Scientist: The target is a bacterial toxin, possibly just one domain of it: MARFEYNSEKSKTNKERHGIDFDEARELWEGTHVIIPAKNVLGENRYAILGLVRKRVHMAIYTERGAGIRIISCHKADKRWVNLYEKSIKG

The starting nanobody, numbered sequentially along the chain, is: QVQLQESGGGLVQPGGSLRLSCAASGLTFGVNLMSWYRQAPGKERELVATTLEVLNFTQYADSVKGRFTISRDNAKNTVSLQMNSLKPEDTAVYYCNLELPFSPDGEEYWGQGTQVTVSS

In silico complex, binder last:
Amino acid sequence: MARFEYNSEKSKTNKERHGIDFDEARELWEGTHVIIPAKNVLGENRYAILGLVRKRVHMAIYTERGAGIRIISCHKADKRWVNLYEKSIKG
Amino acid sequence: QVQLQESGGGLVQPGGSLRLSCAASGLTFGVNLMSWYRQAPGKERELVATTLEVLNFTQYADSVKGRFTISRDNAKNTVSLQMNSLKPEDTAVYYCNLELPFSPDGEEYWGQGTQVTVSS
């Protein structure tokens, strides 16, 4: 199980803006998910993950530092991302 | 800043073809979700086609499958929509849309639109 970290102020702001905090966002990694590989951004590699939180498709942005996952943002996925997720998990 | 400009709209007879283009400035394609939407008068804006090159993903609305093709030209920083076998119901303003999934809020950009009219 990956170790999670995040800035607590950003988690609270994300909850205010998007209705989900980063503790809840951990659910994305627990179920079937799709990872979108990312380029280096501002000196770090960033990834996007699509998965389920409360039975709805969400997208989170995260980075890897050492053995851990640092969550940067999370929000409900729009229809295009939902369709991509659904197509990808059907294989 | 990212700016999107659509072109290629116009008046065409039923059965005809048009090619729309969307020029983007201020970023590199590949990891961004690129889409075409359309909106007819009095109707909601609807997704027409979308593509994400990094995952080789392409999707079309059922009403345009087999007639429309979305494509990218990374050298020209453009995304295009080839529209064949056009019907009067394809009449709408067509919008280019770009989403940056790796920004913290999933930033989204829209063009100003280009009119497509399919009429005798």
């Amino acid at each position: 199980m990956a170790r999670f970290e995040y800035n607590s102020e950003k988690s609270k702001t994300n909850k205010e803006r998007h209705g989900i905090d980063f503790d809840e966002a951990r659910e994305l990694w627990e179920g079937t998910h799709v990872i979108i590989p990312a380029k280096n951004v501002l000196g770090e590699n960033r990834y996007a993950i699509l998965g389920l939180v409360r039975k709805r498709v969400h997208m989170a942005i995260y980075t890897e530092r050492g053995a851990g996952i640092r969550i940067i943002s999370c929000h409900k996925a729009d229809k295009r991302w939902v369709n991509l997720y659904e197509k990808s998990i059907k294989g | 800043q990212v700016q999107l400009q659509e072109s290629g709209g116009g008046l065409v007879q039923p059965g005809g073809s048009l090619r729309l283009s969307c020029a983007a400035s201020g970023l590199t394609f590949g990891v961004n979700l690129m889409s075409w939407y359309r909106q007819a008068p009095g109707k909601e804006r609807e997704l027409v086609a979308t593509t994400l090159e990094v995952l080789n993903f392409t999707q079309y609305a059922d009403s345009v499958k087999g007639r429309f093709t979305i494509s990218r030209d990374n050298a020209k920083n453009t995304v295009s929509l080839q529209m064949n076998s056009l019907k009067p119901e394809d009449t709408a303003v067509y919008y280019c849309n770009l989403e940056l999934p790796f920004s913290p809020d999933g930033e989204e950009y829209w063009g100003q639109g280009t009119q497509v009219t399919v009429s005798s």

All structures and binding outcomes here are predictions from modeled interfaces, not measurements.

Scientist: Is the P101I variant predicted to bind the toxin more tightly than the starting design?

Colleague: Yes, it is, and it becomes the parent. In the binder's CDR3, proline lies against the toxin's M59 and W81, whereas isoleucine meets I36 and W81. A branched, nonpolar side chain probably suits that hydrophobic patch better, even though the binder's Y37 loses a hydrogen bond to the toxin's R80.

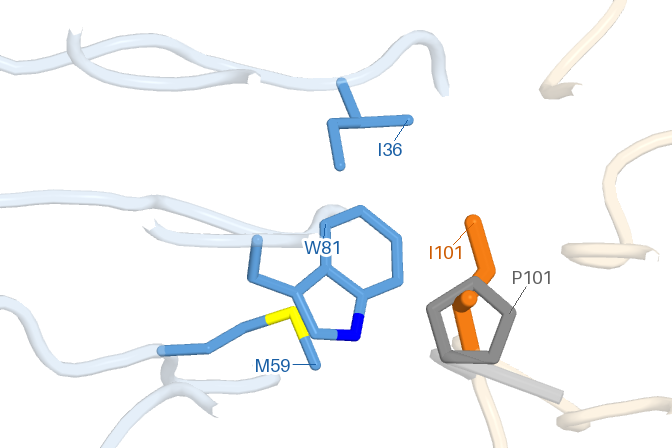
P101I beside I36, M59 and W81, with the old side chain in gray, the new one in orange and target residues in blue. Throughout, dashed lines are the polar contacts of just the one model drawn; the description keeps to bonds found in a majority of the models.

Scientist: Should I expect V31N/L52F/E99L to leave binding intact, or change it?

Colleague: Expect a change for the better, so this is the new parent. In CDR3, E99 forms a salt bridge with the toxin's R80 and a hydrogen bond with W81, but sits near the negative D78. Leucine rests against all three without that repulsion. In CDR2, F52 adds the toxin's I36 and L84 to leucine's contact with W81, while N31 in CDR1 largely withdraws from the toxin's K39. Charge relief and broader nonpolar contact could both contribute.

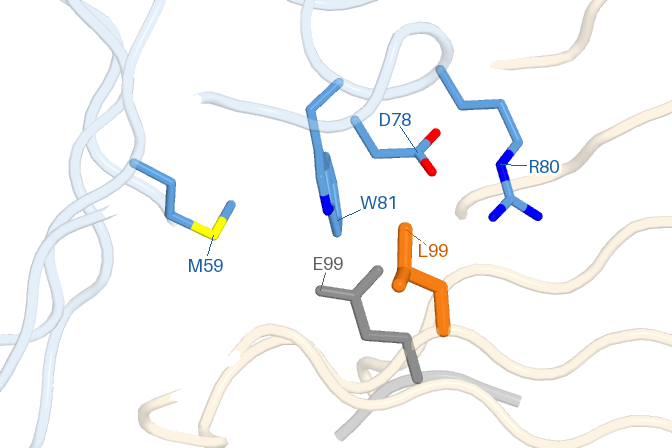
E99L with the target's M59, D78, R80 and W81.

Scientist: I'm tempted to drop L33S/T58V from the panel. Would that mean missing a better binder?

Colleague: No, drop it; predicted binding declines sharply. In CDR1, L33 lies against the toxin's R80 and W81, while serine only grazes R80. In CDR2, valine loses threonine's faint contact with the toxin's K87. These changes don't reveal which replacement does the damage.

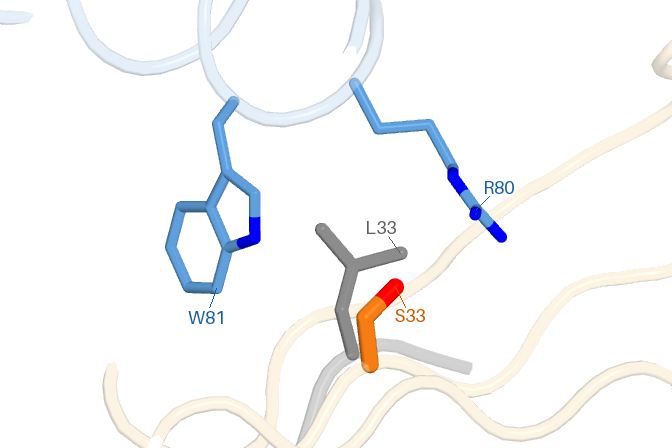
L33S near the target's R80 and W81.

Scientist: Does L33A/F52L/E108Q bind more tightly than the parent in the model?

Colleague: No, modeled binding is essentially unchanged, and the parent stays. A33 leaves the interface, and L52 keeps only the toxin's W81. In CDR3, Q108 trades a salt bridge to the toxin's R80 for a hydrogen bond and removes a charge near D78. The binder's N31 and L55 gain contacts, which may offset the losses.

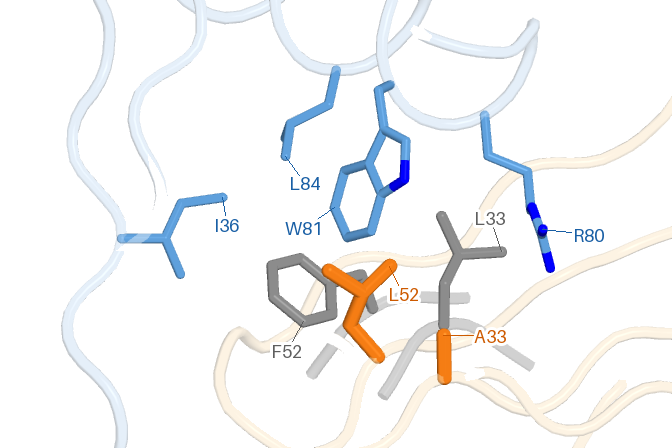
F52L and L33A with the target's I36, R80, W81 and L84.

Scientist: Should I expect S35E/F102V to preserve binding, or change it?

Colleague: Expect a change, much for the worse. In the parent, CDR1's S35 hydrogen-bonds to the toxin's R80, and CDR3's F102 lies against the toxin's K39, R46 and Y47. The variant has no reliable modeled complex, so its contacts are unknown. Glutamate might crowd R80, or valine might be too short for its site.

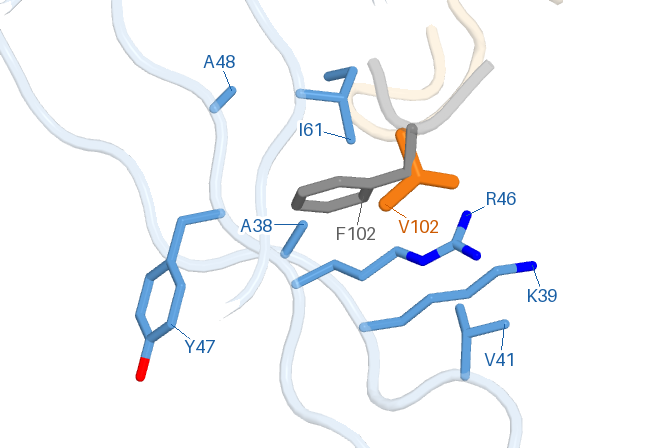
F102V among target residues including A38, K39, R46 and Y47.

Scientist: Would skipping S35A/E108D mean missing a better binder?

Colleague: No, predicted binding declines. Alanine lacks the hydroxyl that bonds to the toxin's R80, while the shorter D108 keeps its salt bridge there. The binder's L47 also loses contact with R80, and its F57 and Q59 pack less against the toxin's N83. The fit along that helix seems to loosen, through either replacement or both.

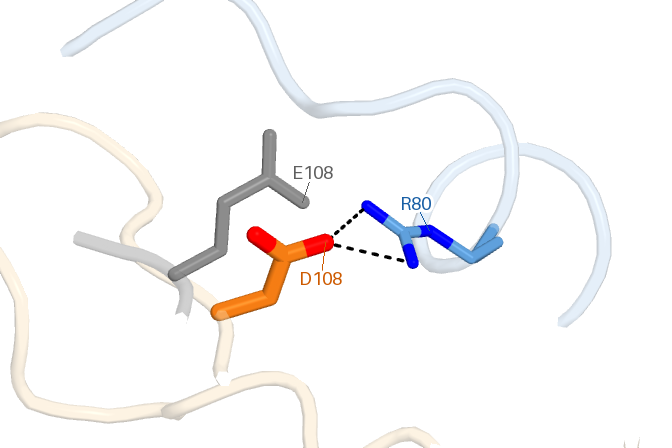
E108D beside the target's R80.

Scientist: Is G30D predicted to tighten binding?

Colleague: No, predicted binding is weaker. Neither glycine nor aspartate at this CDR1 position holds a lasting contact with the toxin. Elsewhere, contacts shift both ways, with the binder's I101 leaving the toxin's I36 and L55 reaching it. Nothing there clearly explains the decline.

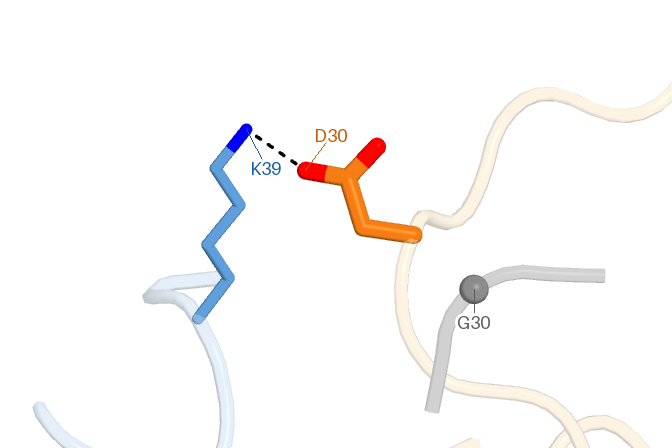
G30D with the target's K39.

Scientist: Should I expect L33I to leave binding intact, or change it?

Colleague: Expect a change for the worse. Isoleucine keeps the toxin's W81 but loses R80, and the binder's Y37 also loses its hold on R80. Branching closer to the backbone may disturb the side chains around that arginine, and new contacts from the binder's N31 and F102 apparently don't compensate.

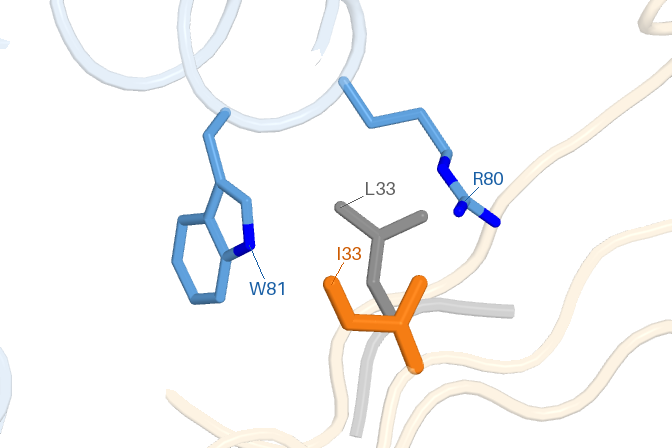
L33I beside the target's R80 and W81.

Scientist: If I drop S35P/L99M/D105S, do I miss a better binder?

Colleague: No, predicted binding falls steeply, and the model cannot place the binder reliably. Proline removes the hydroxyl that bonds to the toxin's R80 and may strain the backbone. Methionine alters the side chain facing D78, R80 and W81. Serine removes the CDR3 charge that pairs with the toxin's R17, beside a hydrogen bond to H18. Any of these could matter.

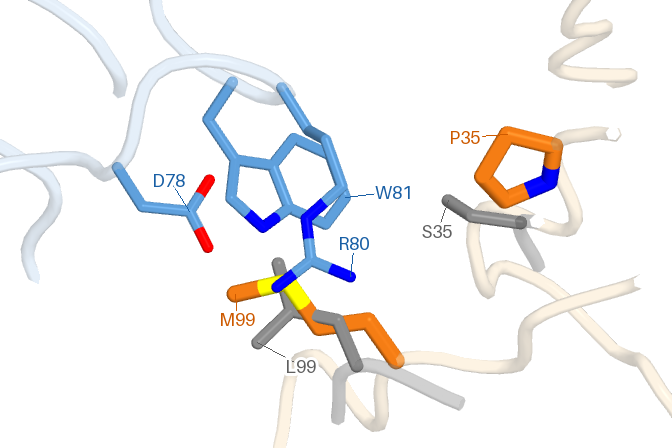
L99M and S35P with the target's D78, R80 and W81.

Scientist: Does L33A alone bind more tightly than the parent in the model?

Colleague: No, modeled binding is essentially unchanged, so the parent stays. Alanine gives up the toxin's R80 and W81, and the binder's S35 loses its hydrogen bond. However, the binder's F52 now reaches R80, and N31 engages the toxin's A38 and K39. Leucine's contacts therefore seem replaceable, and losing them is unlikely to be the whole explanation for L33I or L33S/T58V.

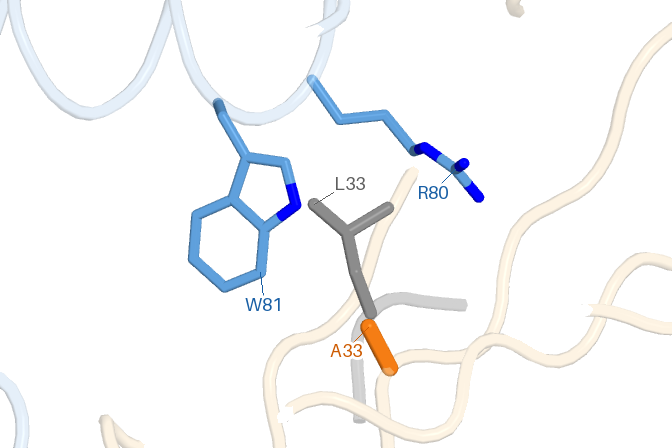
L33A near the target's R80 and W81.

Scientist: Should I expect F52K/F57I/L99D to preserve binding, or change it?

Colleague: Expect a large change for the worse, with no trustworthy complex to inspect. Lysine brings charge to a position facing the toxin's nonpolar I36, W81 and L84, and aspartate returns an acid to the vicinity of D78. Isoleucine removes the CDR2 ring lying along the toxin's N83, L84 and K87. The charges are plausible causes, but neither is isolated.

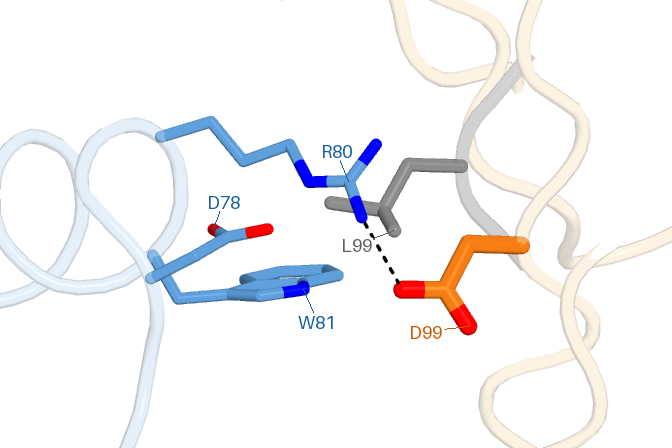
L99D with the target's D78, R80 and W81.

Scientist: I'm tempted to drop Q59K/L99I/G106V. Would I miss a better binder?

Colleague: No, drop it; predicted binding is far weaker, and the binder's placement is uncertain. In the parent, CDR2's Q59 hydrogen-bonds to the toxin's N83, L99 meets D78, R80 and W81, and CDR3's G106 brushes H75. Added charge at 59, altered branching at 99 or bulk at 106 could each spoil the fit.

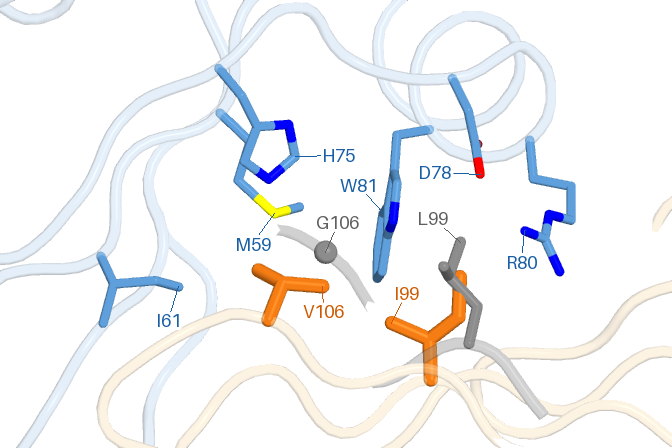
L99I and G106V among target residues including H75, D78, R80 and W81.

Scientist: Is I101L/F102L predicted to bind more tightly than the parent?

Colleague: Yes, it is, and it becomes the parent. L101 keeps the toxin's I36, A48 and W81 while releasing M59. L102 keeps R46 but exchanges the toxin's K39 and Y47 for A38 and I61, and the backbone of the binder's P104 gains a hydrogen bond to H75. Together, the leucines may seat CDR3 better against the toxin's nonpolar strand residues.

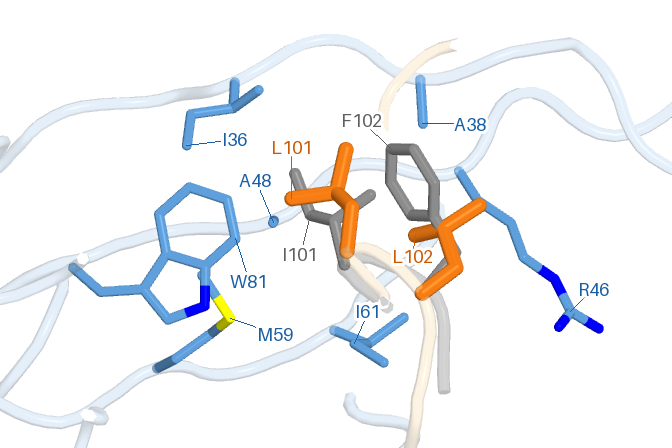
I101L and F102L among target residues including I36, A38, R46, A48, I61 and W81.

Scientist: Should I expect Q59K/P104K to leave binding intact, or change it?

Colleague: Expect a change, much for the worse. K59 loses glutamine's hydrogen bond to the toxin's N83 and scarcely reaches it. K104 keeps the backbone bond to H18 and meets S73, but loses the bond to H75 and approaches the toxin's positive K10. Repulsion and lost hydrogen bonds may both contribute.

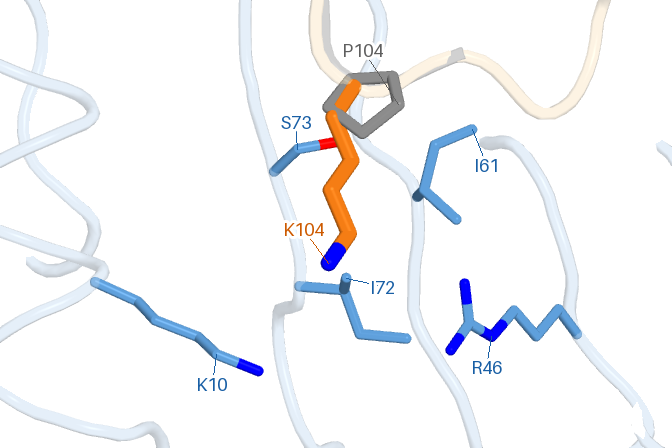
P104K among target residues including K10, R46 and S73.

Scientist: Would leaving out E53D mean missing a better binder?

Colleague: No, predicted binding declines. This CDR2 position stays clear of the toxin with either acid, so the contacts offer no explanation.

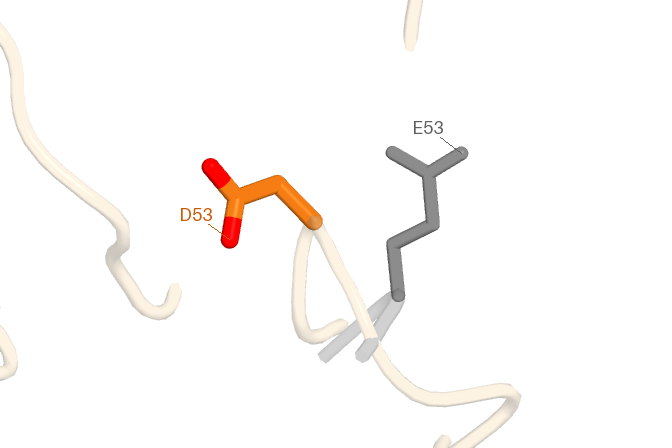
E53D, with no target residue near enough to be drawn.

Scientist: Is G30D predicted to tighten binding in the current parent?

Colleague: No, predicted binding is essentially unchanged, and the parent stays. Glycine makes no lasting contact, and aspartate only skims the toxin's K39, with no salt bridge. The same replacement is unfavorable in the earlier parent, so its effect may depend on the surrounding sequence.

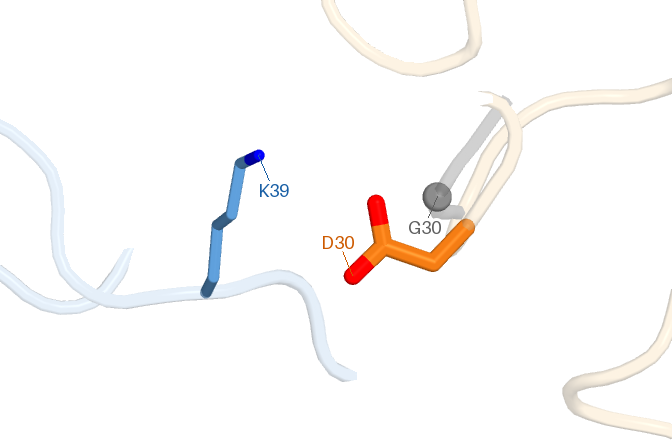
G30D near the target's K39.

Scientist: Should I expect G30D/E108S to preserve binding, or change it?

Colleague: Expect binding to stay intact, with no reason to switch parents. Neither new side chain holds on to the toxin. Since G30D alone is neutral here, E108's salt bridge to the toxin's R80 seems dispensable, perhaps because repulsion from D78 offsets its benefit.

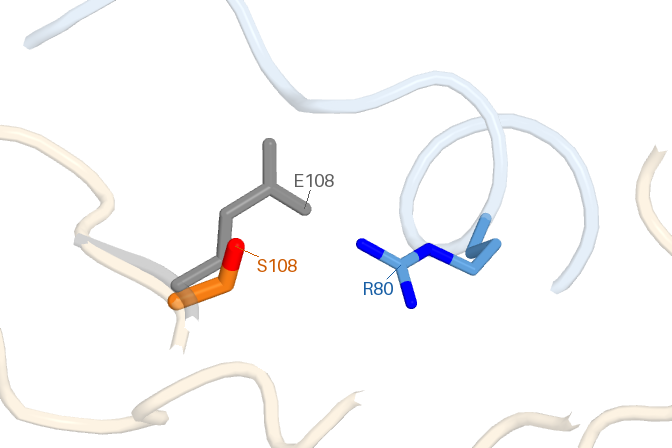
E108S near the target's R80.

Scientist: If I drop F52L/G106V, do I miss a better binder?

Colleague: No, predicted binding declines sharply. L52 retains the toxin's I36, W81 and L84. V106 presses against H75, which glycine only brushes, and the binder's P104 loses its backbone bond to that histidine. The binder's Y37 and F57 also lose interactions. Because F52L appears in an earlier neutral candidate, crowding by valine is the likelier cause, though it is never tested alone.

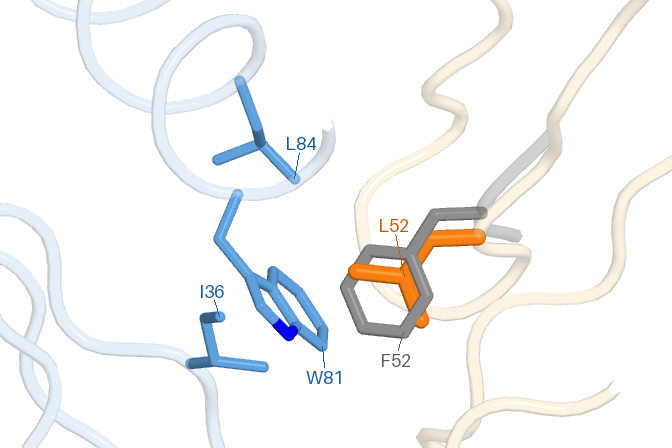
F52L with the target's I36, W81 and L84.

Scientist: Which design comes out best overall?

Colleague: The one carrying V31N/L52F/E99L/P101L/F102L relative to the start. Its modeled interface is confident, and its predicted binding is far stronger than the starting design's.

Its sequence is: QVQLQESGGGLVQPGGSLRLSCAASGLTFGNNLMSWYRQAPGKERELVATTFEVLNFTQYADSVKGRFTISRDNAKNTVSLQMNSLKPEDTAVYYCNLLLLLSPDGEEYWGQGTQVTVSS

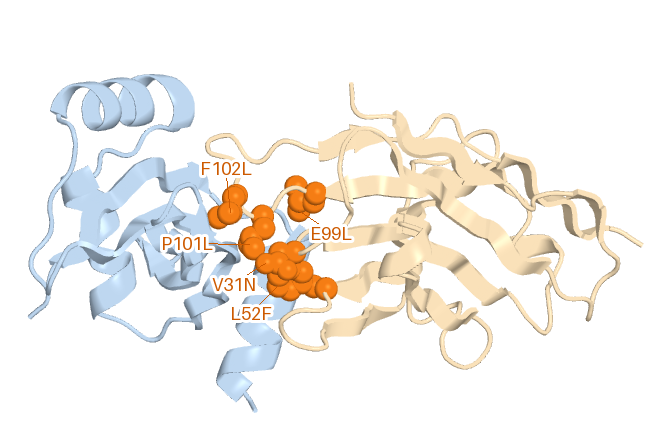
The final complex, with the target in pale blue, the binder in pale orange and side chains that differ from the start as orange spheres.

Scientist: What does this toxin want from a binder?

Colleague: The predictions favor nonpolar side chains around the toxin's W81 and neighboring strands. On the binder, that means leucine at 99 beside D78, R80 and W81, leucines at 101 and 102 against I36, A48, A38 and I61, and phenylalanines at 52 and 57 meeting L84.

They also favor keeping the surrounding polar contacts. The binder's S35, Y37 and N97 hydrogen-bond to the toxin's R80, Q59 bonds to N83, D105 pairs with R17, and the P104 backbone bonds to H18 and H75. The binder's E108 looks optional, and position 33 accepts alanine but does worse with isoleucine.

The modeled results argue against an acid at binder position 99, lysine at 52, 59 or 104, replacing S35, and bulk at 106. Those cautions come from combined replacements, so each is an inference. Positions 30 and 53 show that a replacement can weaken predicted binding even without touching the toxin.